The target is the transcription termination/antitermination protein NusG from a Cloacimonadota bacterium: MSKRWYVIRTYSGHEKKVKDAIEHLLANNNTLKKYFGDILIPSQKTFVIRDGKKLVREKKLFPSYIIIEMEVTPETYNFVLNIPSIMNFLGPNKNPQALSKKEVNRLLGIKEYTEYTKKQERFLIDERVKIIDGAFKDFEGVVNKIDENRGKLSINVTVFGRITPVEVKYEQVESLNK

The starting antibody Fv, numbered sequentially along each chain: VH: EVQLVQSGPELKKPGASVKVSCKASGYTFSFYFINWVRQAPGQGLEWMGWIDTSSGKPTYADDFKGRFVFSLDTSVSTAYLQISSLKAEDTAVYYCERMDNNPNWGQGTLVTVSS VL: DIQVTQSPSSLSASVGDRVTITCITSTDIEDMLNWYQQKPGKVPKLLISGADTLQPGVPSRFSGSGSGTDFTLTISSLQPEDVATYYCLQLYDDIYTFGQGTKVEIK

Co-folded model of the target and the binder:
């Protein structure tokens, strides 16, 4: 029997606390522990200079989501749903639906970025665009907000079957309008 | 049984300070944030913020940045709300809350600020 | 901060009536909205999580719907014990926001 990756929905801001709670509870339950693998909060690391020091800062890619490697059984299902701050599994009728291999490979392949900004071209609200670089590469969406001062866009993309606003830099995006 | 037991009502004069306690029991304190919610008499609920019970790091809603301070004593599983330079408009019931799919609320602490 | 506009501020209805309460958010919050009931003199009670998920022990006459910016709480047949103030809470970002509340009374 093999473990698959599933998405669980948490209260926003609680993602790390949920991960820590699961890990703690499994450390004390050897029977259940064998049905679980890794737990990931999708994030992107950036480097920030503060007071002459290089600091690593993590930015959550999908607030309120955790992905978990597990085998789903009645026991493991109930275990997860009883974890503090978990709302539900993502899937049809909130039943667990395993991530595709492509989705898993993309999420596990997320890499660090050196943050810089190069303003290239002006985009328009509601413009159809494709993300061409970064954690959301190959996602398509619609420009929701433009922050010209910071050279950033908010793009409404579909992730896990839901419309999700994603912040990107101008250089990470190309227009799909012709 | 999960319980959040708050300290009793407070009657204060303007300019004073108050410290409301919220003692948690029946669960692993570090697994949950503690939220604070204000309700002025006859008014709606206002989310004030939360405190991370592991790190002690607070997060405040904009209207509560300043005179409102969240803190912890993890050795006794207790969260605190301190309000300094009290004003008449601070008169309210203050709730602590453990947000979850099965949430638990403290019973509320009435703070009355009156000359 | 995400703004939440709840309407109506109050309503009066007869037993058996269908009651509808709405919350509109300033930005797309997906389905990250909870509904609470607060009876007079009591602490709030969670009715619905994630826009549409009915909590255990909550009567089936309560339902929630919506996503994005428009959300609705429905009481299909109002009962005397449903006299309360109802609140939505957006929980999409790390700064949560309550709606202003809707006081429901029996005519």
């Amino acid at each position: 029997m093999s473990k698959r990756w599933y998405v669980i929905r948490t209260y926003s801001g609680h993602e790390k606390k949920v991960k820590d709670a699961i890990e703690h509870l499994l450390a004390n339950n050897n029977t259940l522990k064998k049905y679980f693998g890794d737990i990931l909060i999708p994030s992107q690391k950036t480097f920030v200079i503060r007071d002459g020091k290089k600091l690593v800062r993590e930015k959550k890619l999908f607030p309120s989501y955790i992905i978990i490697e597990m085998e789903v059984t009645p026991e493991t299902y109930n275990f997860v749903l009883n974890i503090p701050s978990i709302m539900n599994f993502l899937g049809p009728n909130k039943n667990p639906q395993a991530l595709s291999k492509k989705e898993v490979n993309r999420l596990l392949g997320i890499k660090e970025y050196t943050e810089y900004t190069k303003k290239q071209e002006r985009f328009l609200i509601d413009e159809r665009v494709k993300i061409i670089d970064g954690a959301f590469k190959d996602f398509e969406g619609v420009v929701n907000k433009i922050d010209e001062n910071r050279g950033k866009l908010s793009i409404n993309v579909t992730v896990f079957g839901r419309i999700t606003p994603v912040e990107v830099k101008y250089e990470q995006v190309e227009s799909l309008n012709k | 049984e999960v319980q959040l037991v708050q300290s009793g009502p407070e009657l204060k004069k303007p300019g004073a300070s108050v410290k409301v306690s919220c003692k948690a029991s029946g669960y692993t304190f570090s697994f949950y944030f503690i939220n604070w919610v204000r309700q002025a008499p006859g008014q709606g609920l206002e989310w004030m913020g939360w405190i991370d019970t592991s790190s002690g790091k607070p997060t405040y809603a904009d209207d509560f940045k300043g005179r409102f301070v969240f803190s912890l004593d993890t050795s006794v599983s207790t969260a605190y709300l301190q309000i300094s330079s009290l004003k008449a408009e601070d008169t309210a019931v203050y709730y602590c809350e453990r947000m979850d799919n099965n949430p638990n609320w403290g019973q509320g602490t009435l703070v009355t600020v009156s000359s | 901060d995400i703004q939440v506009t709840q309407s109506p501020s109050s309503l009066s209805a007869s037993v058996g009536d269908r009651v509808t309460i709405t919350c509109i958010t300033s930005t797309d919050i997906e389905d990250m909205l909870n509904w609470y009931q607060q009876k007079p003199g009591k602490v709030p009670k969670l009715l619905i999580s994630g826009a549409d998920t009915l909590q255990p022990g909550v009567p089936s006459r309560f339902s929630g719907s919506g996503s994005g910016t428009d959300f609705t709480l429905t009481i299909s047949s109002l009962q005397p014990e449903d006299v309360a103030t109802y609140y939505c809470l957006q929980l999409y970002d790390d700064i949560y926001t309550f709606g202003q509340g809707t006081k429901v009374e029996i005519k």

All structures and shifts in binding here are computed, not measured.

Problem: I need a binder at least as good as the parent, the best design so far. Does VH F31N/S54Y/N101L clear that bar?

Solution: No, it is predicted to fall far short. In the parent, VH Phe31 lies against target Ala21, His24, Leu25 and Pro84, while VH Ser54 hydrogen-bonds to target Lys17, and VH Asn101 to target Tyr11 and the Ile86 backbone. The mutant cannot be placed reliably, perhaps because it sacrifices both hydrophobic contact and hydrogen bonds.

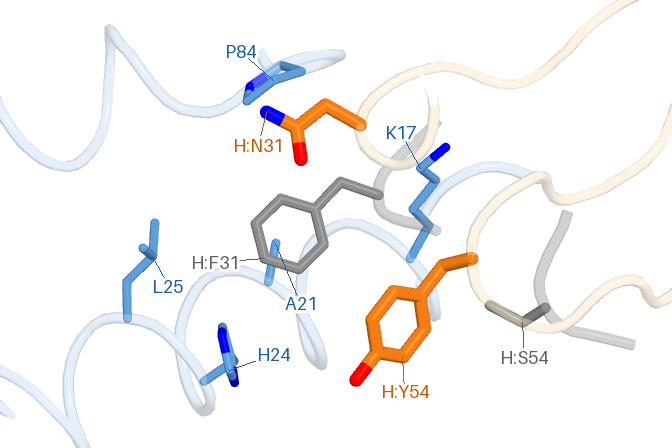
VH F31N/S54Y near target Lys17, His24 and Pro84, with old side chains gray, new ones orange and target residues blue. Here and below, any dashes link polar atoms that lie close in one sampled model; the description keeps to bonds found in a majority of the models.

Problem: Relative to the parent, is VH Y32K a tighter or looser binder?

Solution: Much looser, by prediction. VH Tyr32 rests on target Pro84, a natural partner for an aromatic ring. The lysine mutant has no trustworthy pose, so the cause is uncertain.

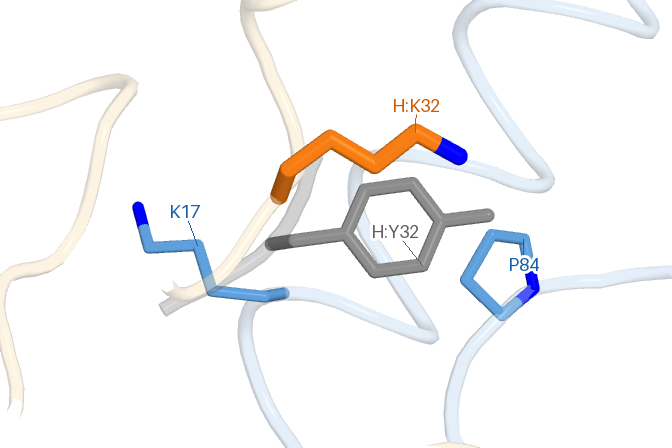
VH Y32K with target Lys17 and Pro84.

Problem: Should I expect VL Y92G to boost binding?

Solution: Yes, a boost is predicted, and this mutant becomes the parent. VL Tyr92 makes a backbone hydrogen bond to target Ser12, which glycine only grazes. VH Asn101 loses its backbone bond to target Tyr11 and VL Met32 leaves target Arg9, but VL Asp94 gains a salt bridge with target Lys60. Removing the ring may let CDR-L3 settle into this pairing.

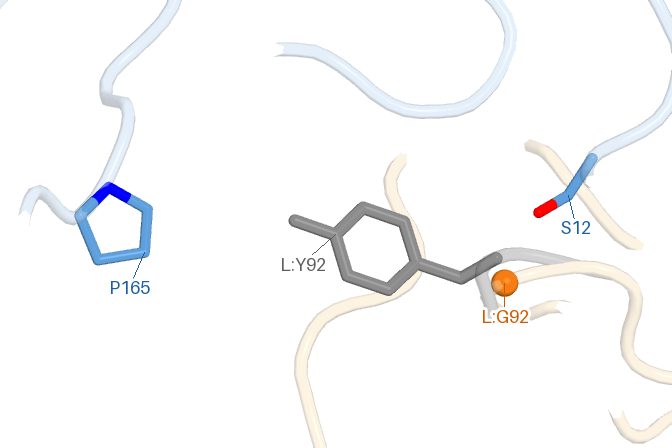
VL Y92G with target Ser12 and Pro165.

Problem: Does VH F31I/S54F/N101L sort as stronger, weaker or unchanged?

Solution: Far weaker in the model, with no dependable pose. Isoleucine keeps VH position 31 hydrophobic, but neither VH Phe54 nor Leu101 has a side chain that can reproduce the hydrogen bonds to the target. No single change can be blamed.

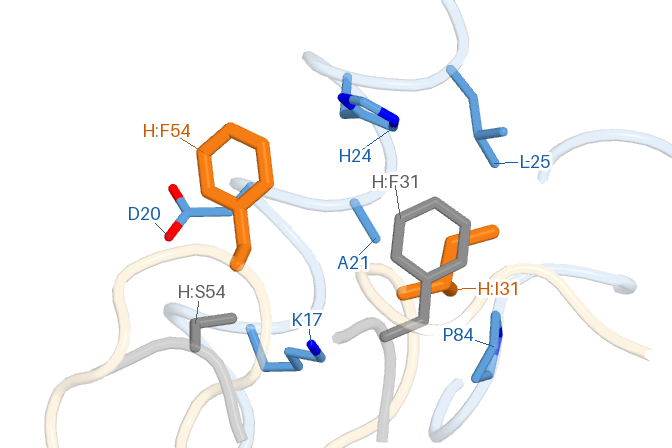
VH F31I/S54F with target Lys17, His24 and Leu25.

Problem: Does VH D100G with VL D31N/Y96R at least match the parent?

Solution: No, it is predicted to fall short. VH Gly100 keeps the backbone bond to target Tyr11 but loses aspartate's bond to the target Ser85 backbone. VL Asn31 reduces a salt bridge with target Arg9 to a hydrogen bond, while VL Arg96 still bonds to the target Ser12 backbone. Trading acids for a base probably suits this lysine- and arginine-bearing surface poorly.

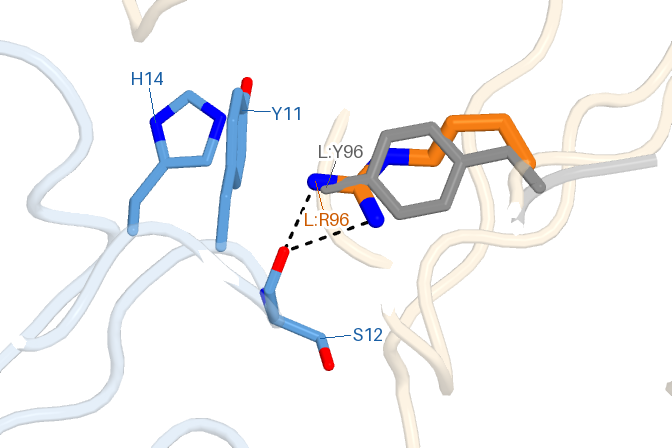
VL Y96R with target Tyr11, Ser12 and His14.

Problem: Is VL G50P tighter or looser than the parent?

Solution: Neither; predicted affinity is about the same, and the parent stays. Proline sits against target Met87, which glycine hardly reaches, but this added hydrophobic contact brings no clear benefit.

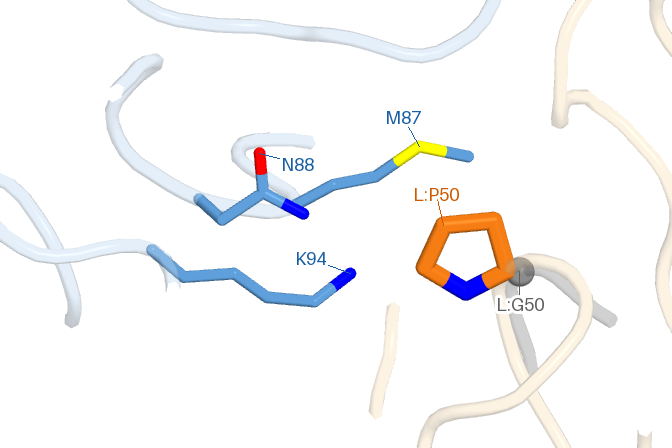
VL G50P with target Met87, Asn88 and Lys94.

Problem: Should I expect VH S54H with VL E30D/D94T to improve binding?

Solution: No, the prediction is a decline. VL Asp30 keeps glutamate's salt bridges with target Arg9 and Arg162. However, VH His54 loses the hydrogen bond to target Lys17, and VL Thr94 gives up the bonds to target Ser12 and Gly13 and the bridge to Lys60. These losses are the likelier cause.

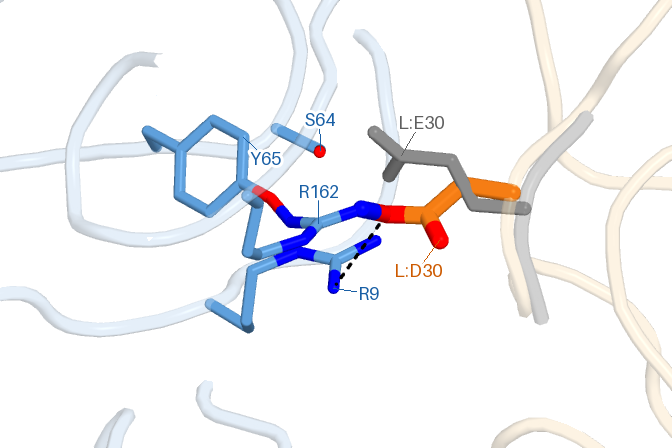
VL E30D with target Arg9, Tyr65 and Arg162.

Problem: On the current parent, which carries VL Gly92, is VH Y32K stronger, weaker or unchanged?

Solution: A weaker binder is predicted. Lysine still lies against target Pro84, but its neighbours shift. Despite some new contacts, VH Ser30 loses its backbone bond to target Lys17, VH Phe31 leaves target Pro84, and VH Asp100 releases target Ser85. The tyrosine may help position these loops.

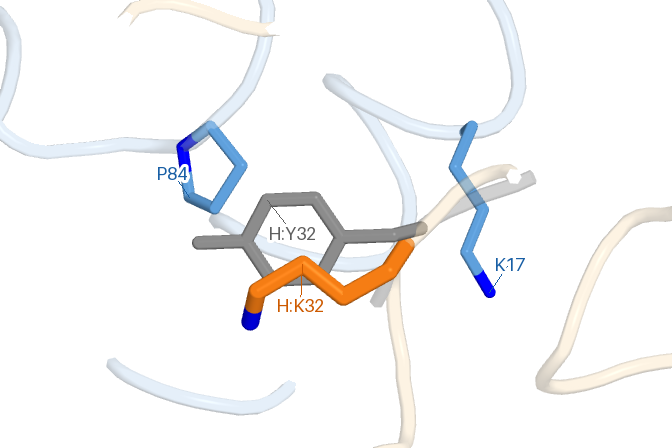
VH Y32K beside target Lys17 and Pro84.

Problem: I need to equal the parent or better. Does VH T28K/M99I with VL G50P qualify?

Solution: Yes, it is predicted to surpass the parent and replaces it. VH Lys28 reaches target His24, where threonine had no lasting contact. VH Ile99 keeps methionine's contact with target Tyr11 but not His14, and VL Pro50 meets target Met87. VL Asn34 and Ser49 gain hydrogen bonds to target Tyr11. Since G50P alone was neutral, the gain probably involves the VH changes, separately or in combination.

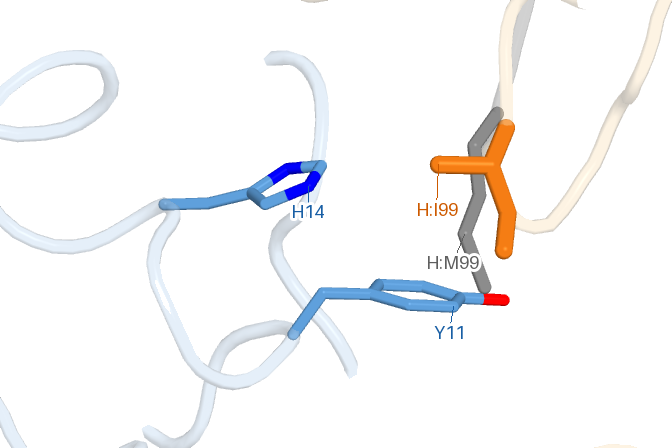
VH M99I with target Tyr11 and His14.

Problem: Is VH F31V with VL S49V/Y96N a tighter or looser binder?

Solution: Looser, in the model. The short VH Val31 keeps target Pro84 but loses the helix residues Ala21, His24 and Leu25. VL Val49 cannot hydrogen-bond to target Tyr11 as serine does, and VL Asn96 loses tyrosine's hold on target Ser12. New contacts elsewhere apparently fail to compensate.

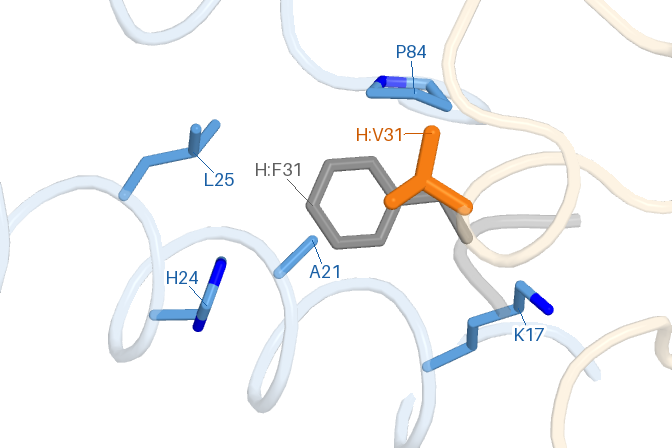
VH F31V with target Ala21, His24, Leu25 and Pro84.

Problem: Should I expect a boost from VH T53S/I99T with VL L91P?

Solution: No, a steep decline is predicted, which the contacts explain poorly. VH Ser53 loses only a faint touch on target Lys17. VH Thr99 and VL Pro91 both still meet target Tyr11, although VH Asn101 loses its hydrogen bond to it. Smaller side chains may enclose that ring less well.

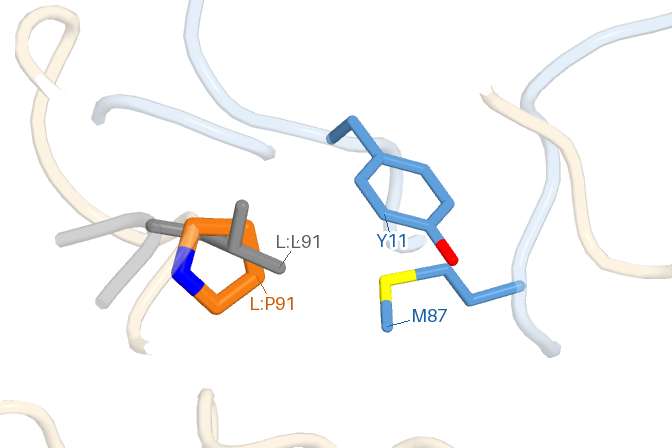
VL L91P with target Tyr11 and Met87.

Problem: Sort VH S30T with VL P50G/G92F: stronger, weaker or no change?

Solution: Much weaker, as modelled. VH Thr30 keeps the backbone bond to target Lys17, while VL Gly50 largely withdraws from target Met87. VL Phe92 regains a backbone bond to target Ser12, but VL Tyr96 loses its packing there and VL Ser49 releases target Tyr11. The result fits the earlier preference for glycine over a ring at VL position 92, without isolating it.

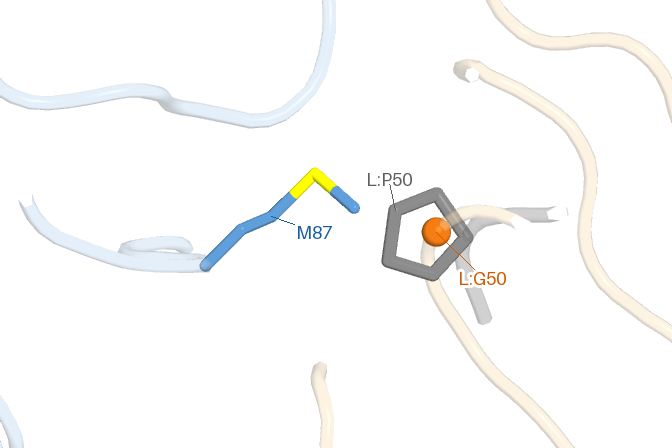
VL P50G with target Met87.

Problem: Is VL M32F at least as good as the parent?

Solution: No, its predicted binding falls short. Phenylalanine keeps methionine's contacts with target Ser64 and Met87 and adds Arg9, but VL Glu30 loses its salt bridge to that arginine. VL Asp52 gains a bridge to target Lys94, apparently without making up the loss. The rigid ring may crowd a spot that flexible methionine fits.

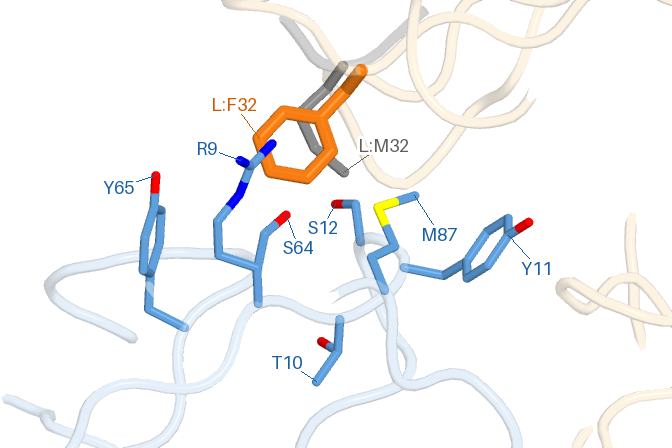
VL M32F with target Arg9, Ser64 and Met87.

Problem: Relative to the parent, is VH S30T/Y32K/N102P tighter or looser?

Solution: Tighter by prediction, making it the new parent. VH Thr30 retains the backbone bond to target Lys17, and VH Lys32 keeps target Pro84 while adding a hydrogen bond to Ser85. Like the asparagine it replaces, VH Pro102 has no lasting target contact, but it may stiffen CDR-H3, where VH Asp100 and Asn101 gain packing on target Pro84 and Tyr11, respectively. Y32K alone hurt earlier parents, so its value appears to depend on its surroundings.

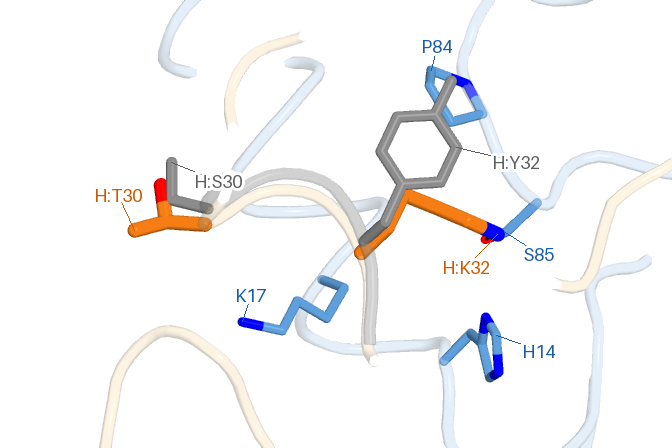
VH S30T/Y32K with target Lys17, Pro84 and Ser85.

Problem: Should I expect VL D94Y to strengthen binding?

Solution: No, expect a decline in modelled affinity. Tyrosine spreads over target Ser12, Gly13 and Pro63, but forfeits aspartate's hydrogen bond to the Gly13 backbone and its salt bridge with target Lys60. Charge seems to matter more here than surface covered.

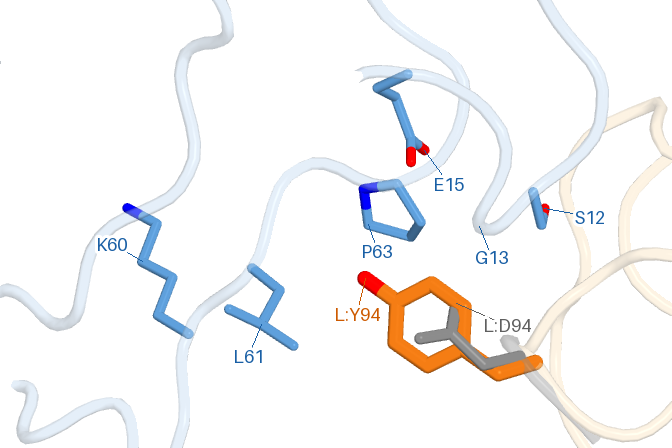
VL D94Y with target Gly13, Lys60 and Pro63.

Problem: Which bin takes VH T53K/D100E with VL D31T: stronger, weaker or no change?

Solution: Far weaker by prediction, and no pose is reliable. VH Lys53 would put positive charge near target Lys17, VH Glu100 lengthens an acid that bonds to the target Ser85 backbone, and VL Thr31 cannot form a salt bridge with target Arg9. Any of these could contribute.

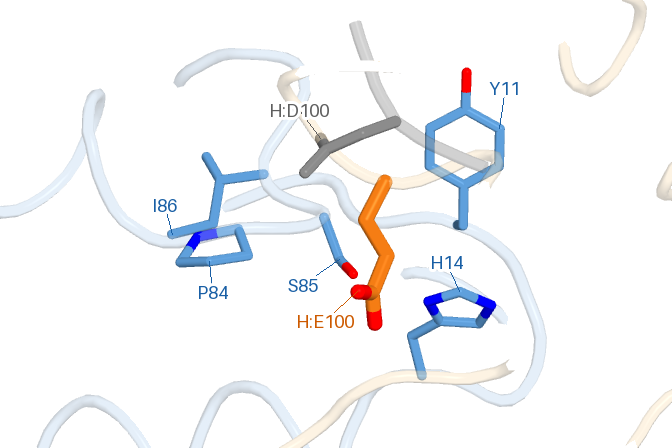
VH D100E, with the mutant laid onto the parent's pose, near target Tyr11, Pro84 and Ser85.

Problem: Does VH T30W/F31L with VL Y96K hold level with the parent?

Solution: No, it is predicted to fall far below, with its placement unresolved. Tryptophan adds bulk where VH Thr30 bonds to target Lys17. The other changes remove the VH Phe31 ring from the target helix and the VL Tyr96 ring from target Tyr11 and Ser12. Their separate effects are unknown.

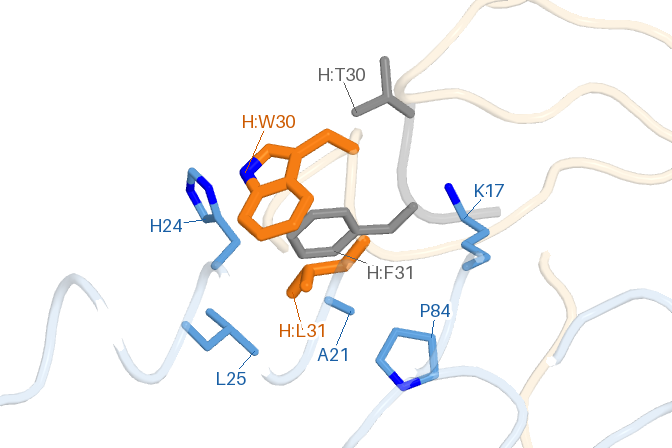
VH T30W/F31L with target Lys17, His24 and Leu25.

The best design carries VH T28K/S30T/Y32K/M99I/N102P and VL G50P/Y92G. It is predicted to bind far better than the start, with moderate confidence in the interface.

Its sequence: VH: EVQLVQSGPELKKPGASVKVSCKASGYKFTFKFINWVRQAPGQGLEWMGWIDTSSGKPTYADDFKGRFVFSLDTSVSTAYLQISSLKAEDTAVYYCERIDNPPNWGQGTLVTVSS VL: DIQVTQSPSSLSASVGDRVTITCITSTDIEDMLNWYQQKPGKVPKLLISPADTLQPGVPSRFSGSGSGTDFTLTISSLQPEDVATYYCLQLGDDIYTFGQGTKVEIK

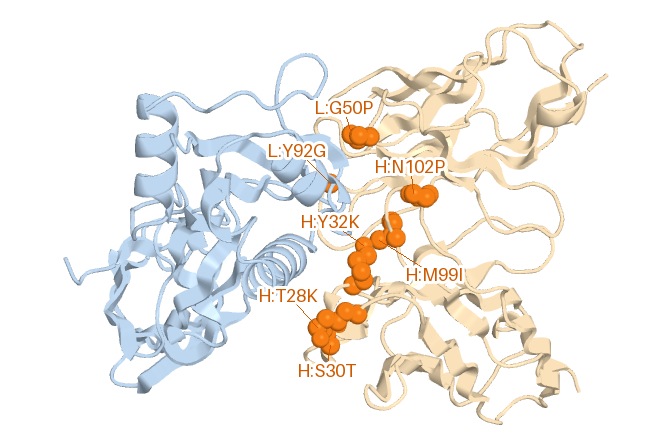
The final complex, with the target pale blue, the binder pale orange and side chains that differ from the start as orange spheres.

The predictions favor enclosing the target's Tyr11–Ser12 loop with hydrophobic side chains (VH Ile99, VL Leu91 and Tyr96) and hydrogen-bonding partners (VH Asp100 and Asn101, VL Asn34). They also favor acids facing its basic residues: VL Glu30 and Asp31 at Arg9, VL Asp94 at Lys60, and VH Asp52, supported by the small, polar VH Ser54, at Lys17. VH Phe31 covers the target helix at Ala21, His24 and Leu25, while flexible VL Met32 suits target Met87.

The same predictions argue against aromatic rings at VL positions 32, 92 and 94, and against VH Lys32 introduced alone. Mutants that replace VH Phe31, Ser54 or Asn101, or VL Asp31 or Tyr96, all fare worse, though always with other changes present. Above all, avoid buying extra contact with this target at the price of a salt bridge.